Target, bacterial arsenate reductase: MTAEPVIIWHNPRCSKSRGALKILEERGVPHEVRLYLENPPSVAEIEDVMAKLGITDPRQMMRKKEPEYRELGLQDADRAQLIRAMAEHPRLIERPILIREDRAIIARPPELAEDFLAA

Starting binder: SEEDERDLKIWMHLHNILNEADEITEYIESEKDMATMLKIFDILIDMHFKYFYALRKRAAERAAQ

In silico complex, binder last:
């Protein structure tokens, strides 16, 4: 049996996301790149990632400065509405997210990938 | 140490430069300018990691003594 790959929810236009991916590549860690802006996660995938992040409040994985956050009234939204909003508007999702087995982190700064890989 | 303090300051400033550069990409419309900016990202990221790994290496060396 081989270890499961690290999945990175990646935005190539984000320096933190590029940095985290570079760490995975330079360490030779098996990984899969999810271009989540092109292939948005489902509600079920977001709930799964929240569990792996150890969070219950979806806002902890959201980009609250995105115009869509205000435009959709998400400051007043409930949990289900927030999760659906991320699935429908993936720019709302904070990046990068590193996922392996039952754990995940938001690697900001990207050096947190080192501690994630060591665990 | 004085070397660690200097390297940490360099790392912090590079981190801040990268944060500002991320903000710039929200306004770039030219594909050529975006490609150039992403190359600049990679250069800054490499330099940023150089100081991070130097600090980490020296910390590990001190712990081993």
């Amino acid at each position: 049996m081989t270890a499961e790959p690290v999945i990175i929810w990646h935005n190539p236009r984000c320096s933190k996301s590029r940095g985290a991916l570079k760490i995975l590549e330079e360490r030779g860690v098996p990984h899969e790149v999810r271009l989540y802006l092109e292939n948005p996660p489902s509600v079920a995938e977001i709930e799964d990632v929240m569990a792996k992040l150890g969070i219950t409040d979806p806002r902890q994985m959201m980009r609250k400065k995105e115009p869509e956050y205000r435009e959709l009234g998400l400051q007043d939204a409930d949990r289900a509405q927030l999760i659906r909003a991320m699935a429908e508007h993936p720019r709302l999702i904070e990046r990068p997210i590193l996922i392996r087995e039952d754990r995940a982190i938001i690697a900001r700064p990207p050096e947190l990938a080192e501690d994630f890989l060591a665990a | 140490s004085e070397e660690d303090e200097r390297d940490l300051k360099i790392w912090m400033h590079l981190h801040n430069i990268l944060n500002e550069a991320d903000e710039i990409t929200e306004y770039i419309e030219s594909e050529k300018d975006m490609a150039t900016m992403l190359k600049i990202f990679d250069i800054l990221i490499d330099m940023h990691f150089k100081y991070f790994y130097a600090l980490r290496k020296r910390a590990a060396e001190r712990a081993a003594q």

All structures and binding effects here are model predictions, and experiments might show otherwise.

## Binder positions 15 and 49

What happens with valine in place of His15, which grazes target Lys16 and Pro109, and lysine in place of Phe49, which rests on target Gly19, Lys22, Ile23, Pro110 and Glu111?

The mutant ranks far worse than the starting design, and no reliable pose emerges. A charged lysine probably suits the ring's largely nonpolar site poorly, though neither swap is tested alone.

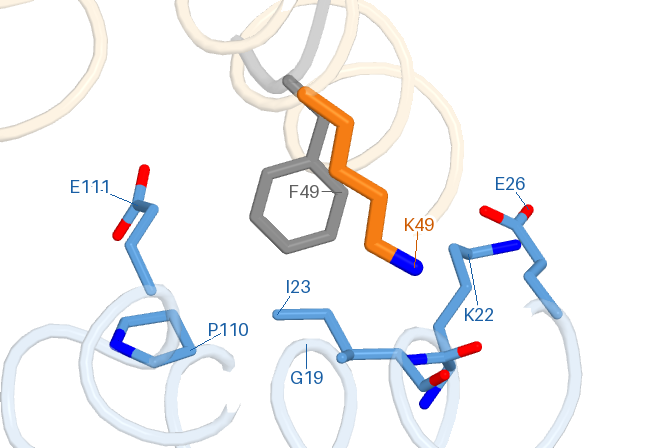
Lysine in place of Phe49, overlaid on the earlier pose near target Gly19, Ile23 and Pro110, with the old side chain gray, the new orange and target residues blue. Dashes in these pictures mark polar contacts in a single prediction; the text goes by what most predictions agree on, which may be fewer bonds.

## Binder positions 19 and 45

Asn19 hydrogen-bonds to target Lys16, and Ile45 lies against target Ser15, Arg18 and Gly19. How does the binder fare with phenylalanine in place of Asn19 and threonine in place of Ile45?

The pair is expected to hurt badly. Both new residues only brush the target, and binder Leu18 leaves target Ser15. Losing a hydrogen bond and nonpolar bulk together may explain it.

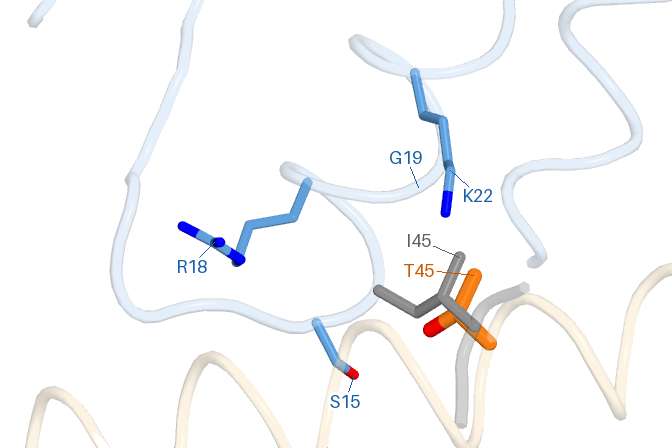
Threonine in place of Ile45, with target Ser15, Arg18 and Gly19.

## Binder positions 42 and 45

What about glutamate in place of Asp42, which forms a salt bridge with target Arg18, and glutamine in place of Ile45, which covers target Ser15, Arg18 and Gly19?

This mutant ranks far worse. Glu42 pairs with target Lys22 instead, while Gln45 touches target Gly19 and hydrogen-bonds to the Ser15 backbone. Both abandon target Arg18, and binder Leu18 and Phe49 each lose a contact, so the new polar links seem poor compensation.

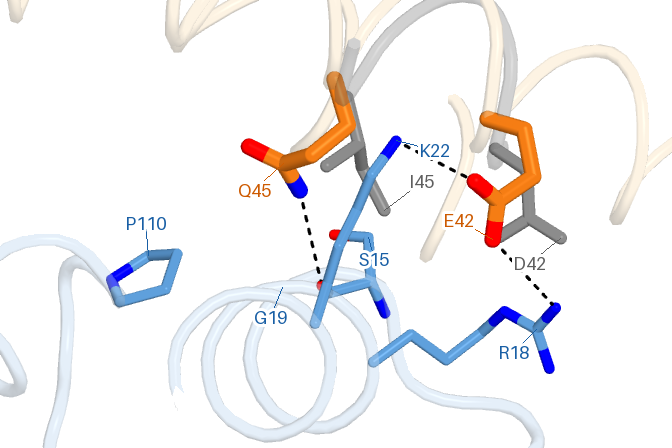
Glutamate in place of Asp42 and glutamine in place of Ile45, with target Ser15, Arg18 and Lys22.

## Binder positions 15 and 46

His15 barely reaches the target, while Asp46 pairs with target Lys22 near the like-charged target Glu26. What does glutamate in place of each do?

The swaps are predicted to be harmless but no improvement, so the starting design remains the current lead. Glu15 gains a salt bridge to target Lys16, and Glu46 keeps both charged neighbors. Binder Trp11 loses its hydrogen bond to target Glu111, perhaps offsetting the gain.

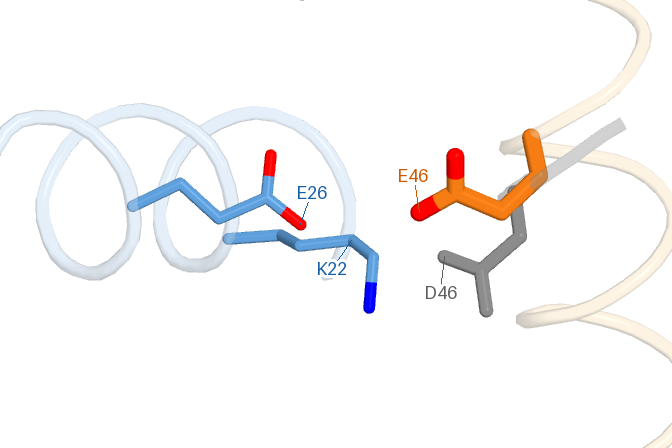
Glutamate in place of Asp46, with target Lys22 and Glu26.

## Binder positions 34 and 38

Met34 leans on target Arg13, and Leu38 on target Arg18. What follows from leucine in place of Met34 and lysine in place of Leu38?

The combination is predicted to be very harmful, leaving no dependable pose. Lys38 would bring positive charge toward the target's arginines, making repulsion a plausible cause.

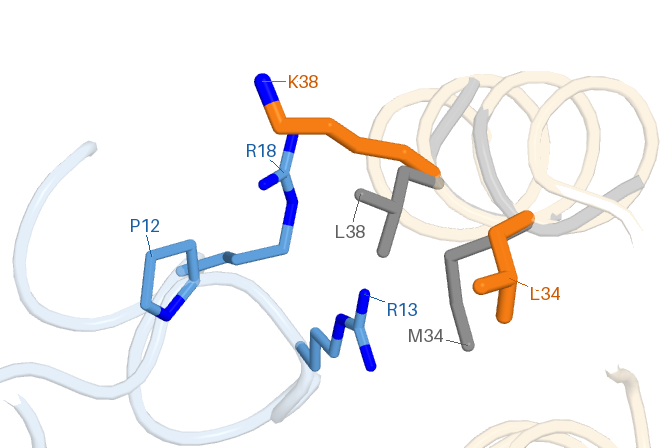
Leucine in place of Met34 and lysine in place of Leu38, overlaid on the earlier pose near target Arg13 and Arg18.

## Binder positions 25 and 41

Thr25 skims target Arg13, and Phe41 contacts target Ser15 and Arg18. What comes of valine in place of Thr25 and isoleucine in place of Phe41?

The mutant ranks better and becomes the current lead, carrying both swaps forward. Val25 settles against target Arg13, while Ile41 keeps only target Ser15, and binder His48 loses its hydrogen bond to target Glu111. Valine's extra methyl may suit arginine's hydrocarbon stem, or the smaller isoleucine may fit more easily; their shares cannot be separated.

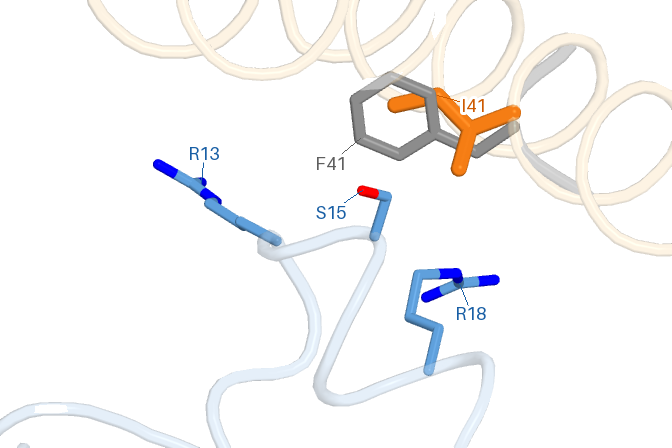
Isoleucine in place of Phe41, with target Arg13, Ser15 and Arg18.

## Binder positions 22 and 25

Asp22 hydrogen-bonds to the side chain and backbone of target Ser15 and pairs with target Lys16; Val25 touches target Arg13. What is the effect of glutamine in place of both?

It is expected to hurt greatly. Both glutamines hydrogen-bond to the target's backbone, but the salt bridge, the bond to the serine side chain and the valine's packing disappear. A longer, neutral amide probably cannot reproduce aspartate's compact network.

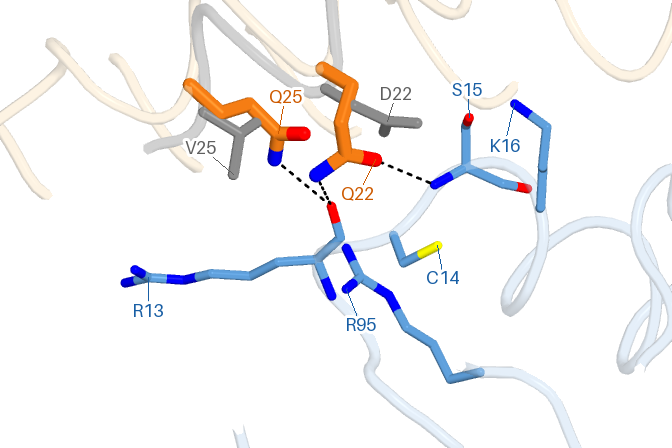
Glutamine in place of Asp22 and Val25, with target Arg13, Ser15 and Lys16.

## Binder positions 15 and 38

How does the current lead respond to tyrosine in place of both His15, which grazes target Lys16, and Leu38, now against target Arg13 and Arg18?

The mutant ranks far worse. Tyr15 lies on target Lys16 and Pro109, and Tyr38 retains both arginines, but binder Met34 loses target Arg13 and binder Phe49 loses target Lys22. The larger ring at 38 may displace the helix, although the contacts do not settle this.

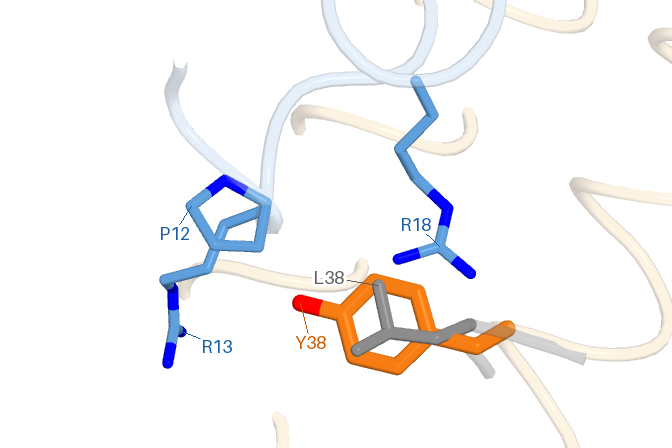
Tyrosine in place of Leu38, with target Arg13 and Arg18.

## Binder positions 26 and 52

In the current lead, binder Glu26 pairs with target Arg91, and Phe52 rests on target Glu111. What changes with aspartate in place of Glu26 and isoleucine in place of Phe52?

The ranking hardly moves, and neither swap is kept. The shorter Asp26 has no lasting target contact, while Ile52 still meets target Glu111. The salt bridge and the aromatic ring both appear dispensable.

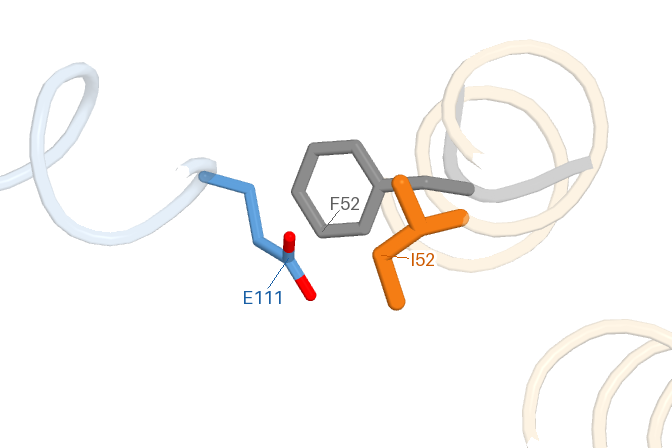
Isoleucine in place of Phe52, with target Glu111.

## Binder positions 46 and 52

What results from proline in place of Asp46, the partner of target Lys22, and tryptophan in place of Phe52, which contacts target Glu111?

The pair is predicted to be strongly harmful. Trp52 spreads over target Pro109, Glu111 and Leu112, but Pro46 loses the salt bridge, and binder Ile45 and Phe49 each shed a contact. Proline lacks the backbone hydrogen a helix needs, so distortion is a likely explanation.

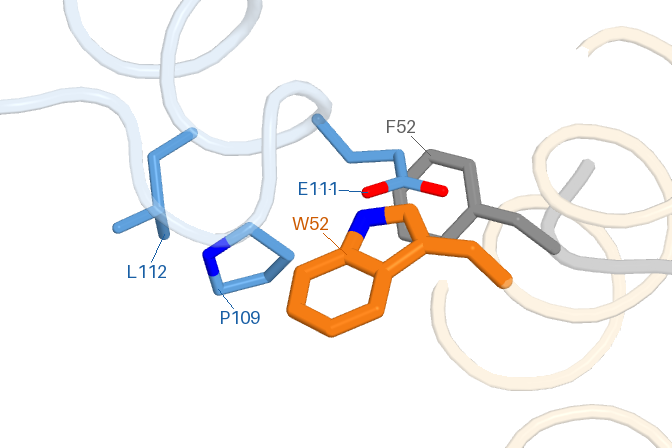
Tryptophan in place of Phe52, with target Pro109, Glu111 and Leu112.

## Binder positions 26 and 38

Binder Glu26 reaches target Arg91, and Leu38 spans target Arg13 and Arg18. How do aspartate in place of Glu26 and alanine in place of Leu38 fare?

Together they rank far worse. Asp26 again loses its partner, and Ala38 scarcely reaches target Arg18. Since Asp26 was tolerated earlier, the missing leucine bulk is the likelier cause.

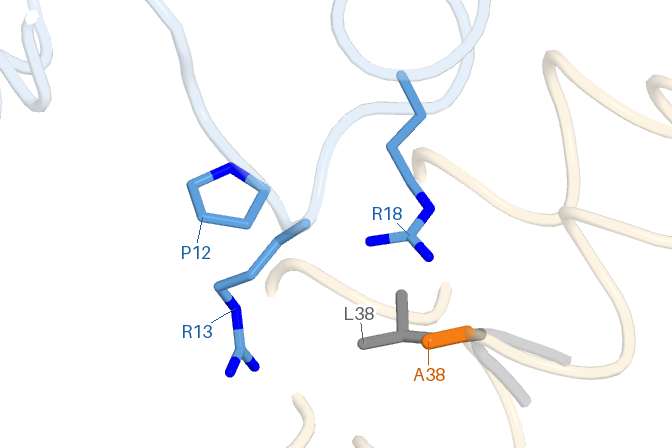
Alanine in place of Leu38, with target Arg13 and Arg18.

## Binder positions 34 and 52

What about leucine in place of both Met34, which touches target Arg13, and Phe52, which touches target Glu111?

These swaps are predicted to be harmless, without displacing the current lead. Leu34 only skims target Arg13, and Leu52 keeps target Glu111, though a few nearby contacts fade. Tolerance of Leu34 points to Lys38 as the problem in their earlier pairing.

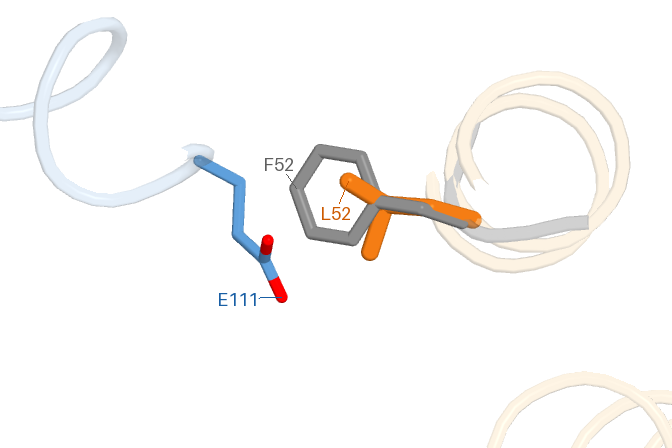
Leucine in place of Phe52, with target Glu111.

## Binder positions 15 and 48

His15 and His48 make only glancing contact with target Lys16 and Glu111, respectively. What happens with tyrosine in place of His15 and lysine in place of His48?

This is expected to help, and the mutant becomes the current lead with both swaps. Tyr15 covers target Lys16 and Pro109, Lys48 forms a salt bridge with target Glu111, and binder Trp11 and Phe52 gain packing. Charge pairing and added coverage could both contribute. The result also casts suspicion on Tyr38 in the earlier double-tyrosine mutant.

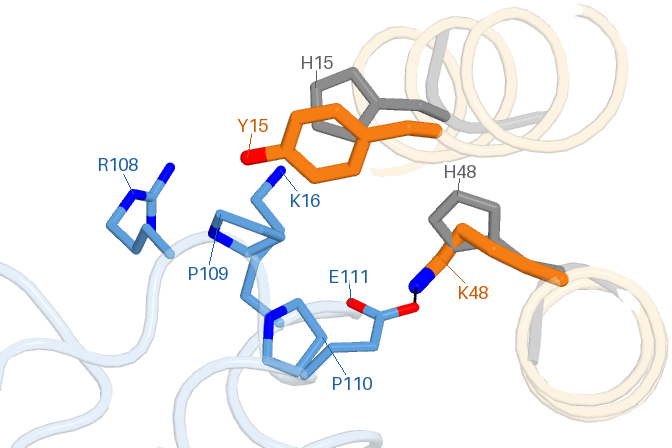
Tyrosine in place of His15 and lysine in place of His48, with target Lys16, Pro109 and Glu111.

## Binder positions 12 and 15

Met12 has no regular target contact, while Tyr15 sits on target Lys16 and Pro109. What do glutamate in place of Met12 and aspartate in place of Tyr15 do?

The mutant ranks about level and is not adopted. Glu12 stays clear of the target, and Asp15 merely brushes target Lys16. The tyrosine's packing seems optional, hinting that Lys48 matters more to the preceding gain.

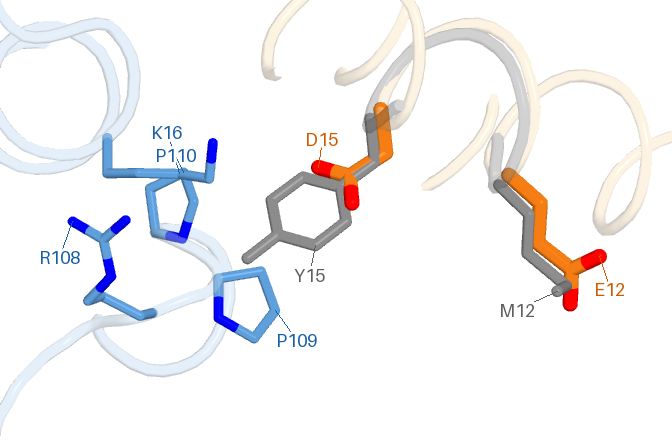
Glutamate in place of Met12 and aspartate in place of Tyr15, with target Lys16 and Pro109.

## Binder positions 38 and 62

What follows from arginine in place of Leu38, which lies against target Arg13 and Arg18, and lysine in place of Arg62, which has no stable target contact?

The pair is expected to hurt severely. Lys62 remains uninvolved, but Arg38 sits close to the like-charged target Arg13, and binder Met34, Ile45 and Phe49 lose contacts. Repulsion probably unsettles the helix's fit.

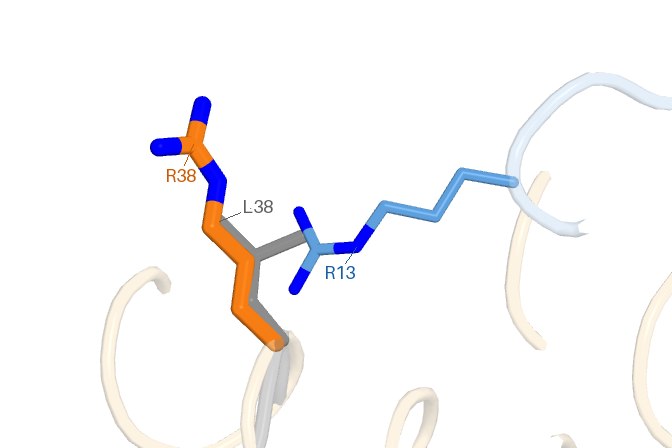
Arginine in place of Leu38 near target Arg13, with the old binder overlaid on the new pose.

## Binder positions 18 and 52

Leu18 touches target Ser15, and Phe52 now meets target Glu111 and Glu114. How does the binder fare with tyrosine in place of Leu18 and alanine in place of Phe52?

It ranks far worse, with no trustworthy pose. Tyrosine may crowd the target's serine, or alanine may remove bulk that leucine and isoleucine preserved at 52.

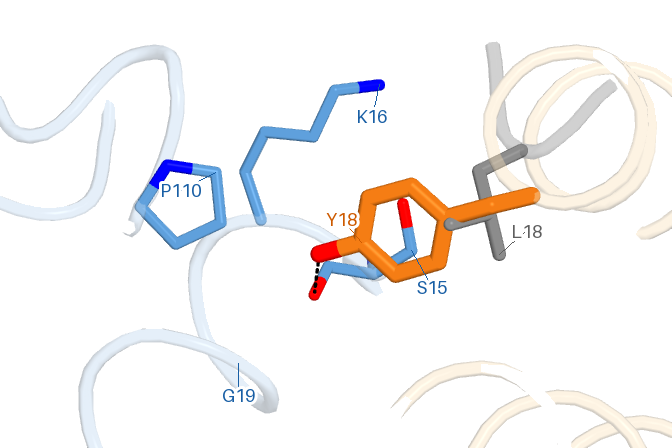
Tyrosine in place of Leu18, with target Ser15 and Lys16.

## Binder positions 34 and 49

What comes of tryptophan in place of Met34, beside target Arg13, and arginine in place of Phe49, on the target patch around Gly19, Ile23 and Pro110?

The mutant is predicted to be very harmful to binding. Trp34 keeps target Arg13, though binder Leu38 loses target Arg18. Arg49 trades the ring's packing for a salt bridge with target Glu26, probably a poor exchange.

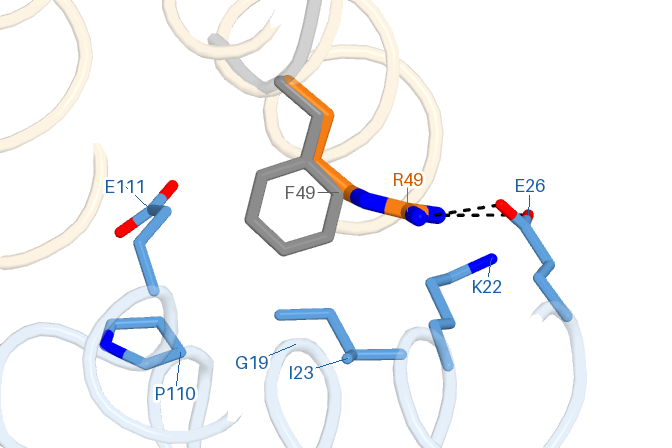
Arginine in place of Phe49, with target Ile23, Glu26 and Pro110.

## Binder positions 22 and 31

Asp22 engages target Cys14, Ser15 and Lys16, while Glu31 now barely meets target Arg13. What happens with leucine in place of Asp22 and aspartate in place of Glu31?

The mutant ranks far worse, and its pose is uncertain. Leucine's side chain offers neither hydrogen bonds nor charge, making it the stronger suspect.

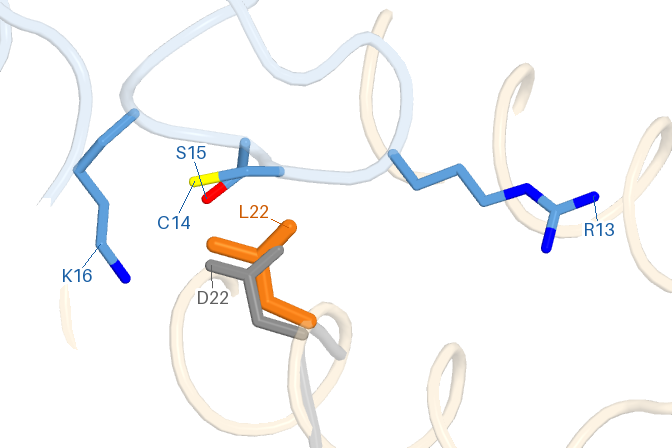
Leucine in place of Asp22, overlaid on the earlier pose near target Cys14, Ser15 and Lys16.

## Binder positions 42 and 49

What about tyrosine in place of both Asp42, paired with target Arg18, and Phe49, seated against target Gly19, Ile23 and their neighbors?

The swaps are expected to hurt considerably. Tyr42 hydrogen-bonds to target Arg18 but cannot form the salt bridge. Tyr49 keeps most of its packing and hydrogen-bonds to the target Gly19 backbone, yet binder Ile45 leaves target Ser15 and Arg18. Lost charge pairing or crowding could be responsible.

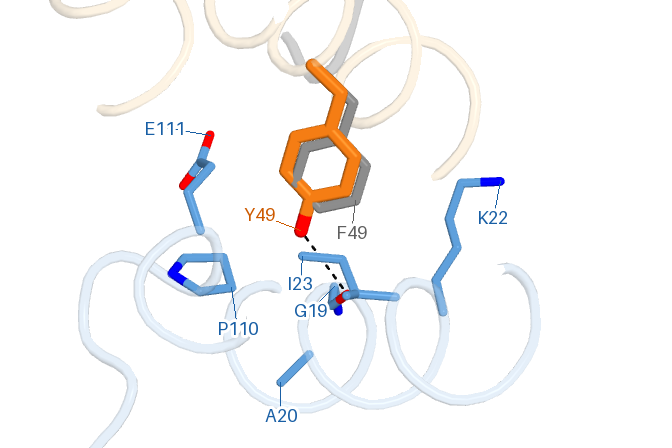
Tyrosine in place of Phe49, with target Gly19, Ile23 and Pro110.

## What the predictions favor

The best design carries Tyr15, Val25, Ile41 and Lys48, ranks far better than the start, and has a confidently predicted interface.

Final binder: SEEDERDLKIWMHLYNILNEADEIVEYIESEKDMATMLKIIDILIDMKFKYFYALRKRAAERAAQ

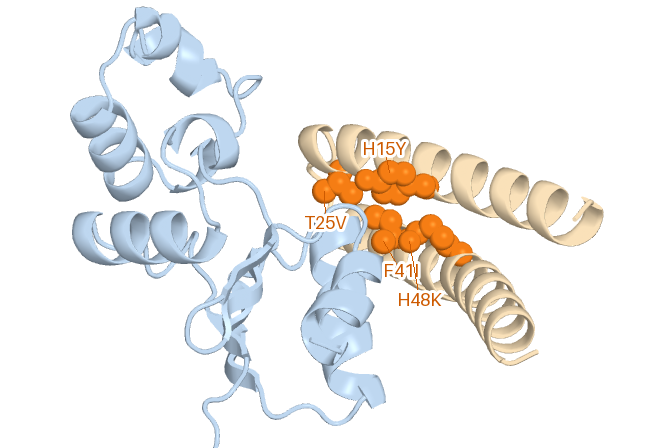
The final complex, with the target pale blue, the binder pale orange and the changed side chains as orange spheres.

Because the swaps come in pairs, preferences at single positions are inferences. The predictions favor a nonpolar core on the binder: Phe49 over target Gly19, Ile23 and Pro110, Ile45 over target Ser15 and Arg18, and Leu38 against target Arg13 and Arg18, supported by Leu18, Val25 and Ile41. Around it they favor matched charges, with binder Asp22 at target Ser15 and Lys16, Asp42 at target Arg18, an acid at 46 facing target Lys22, and Lys48 at target Glu111.

Binder positions 15, 26 and 34 allow some variation, and 52 accepts phenylalanine, leucine or isoleucine. The predictions argue against positive charge at 38 or 49, a much smaller or larger residue at 38, polar residues at 45, proline at 46, and replacing the short acids at 22 and 42.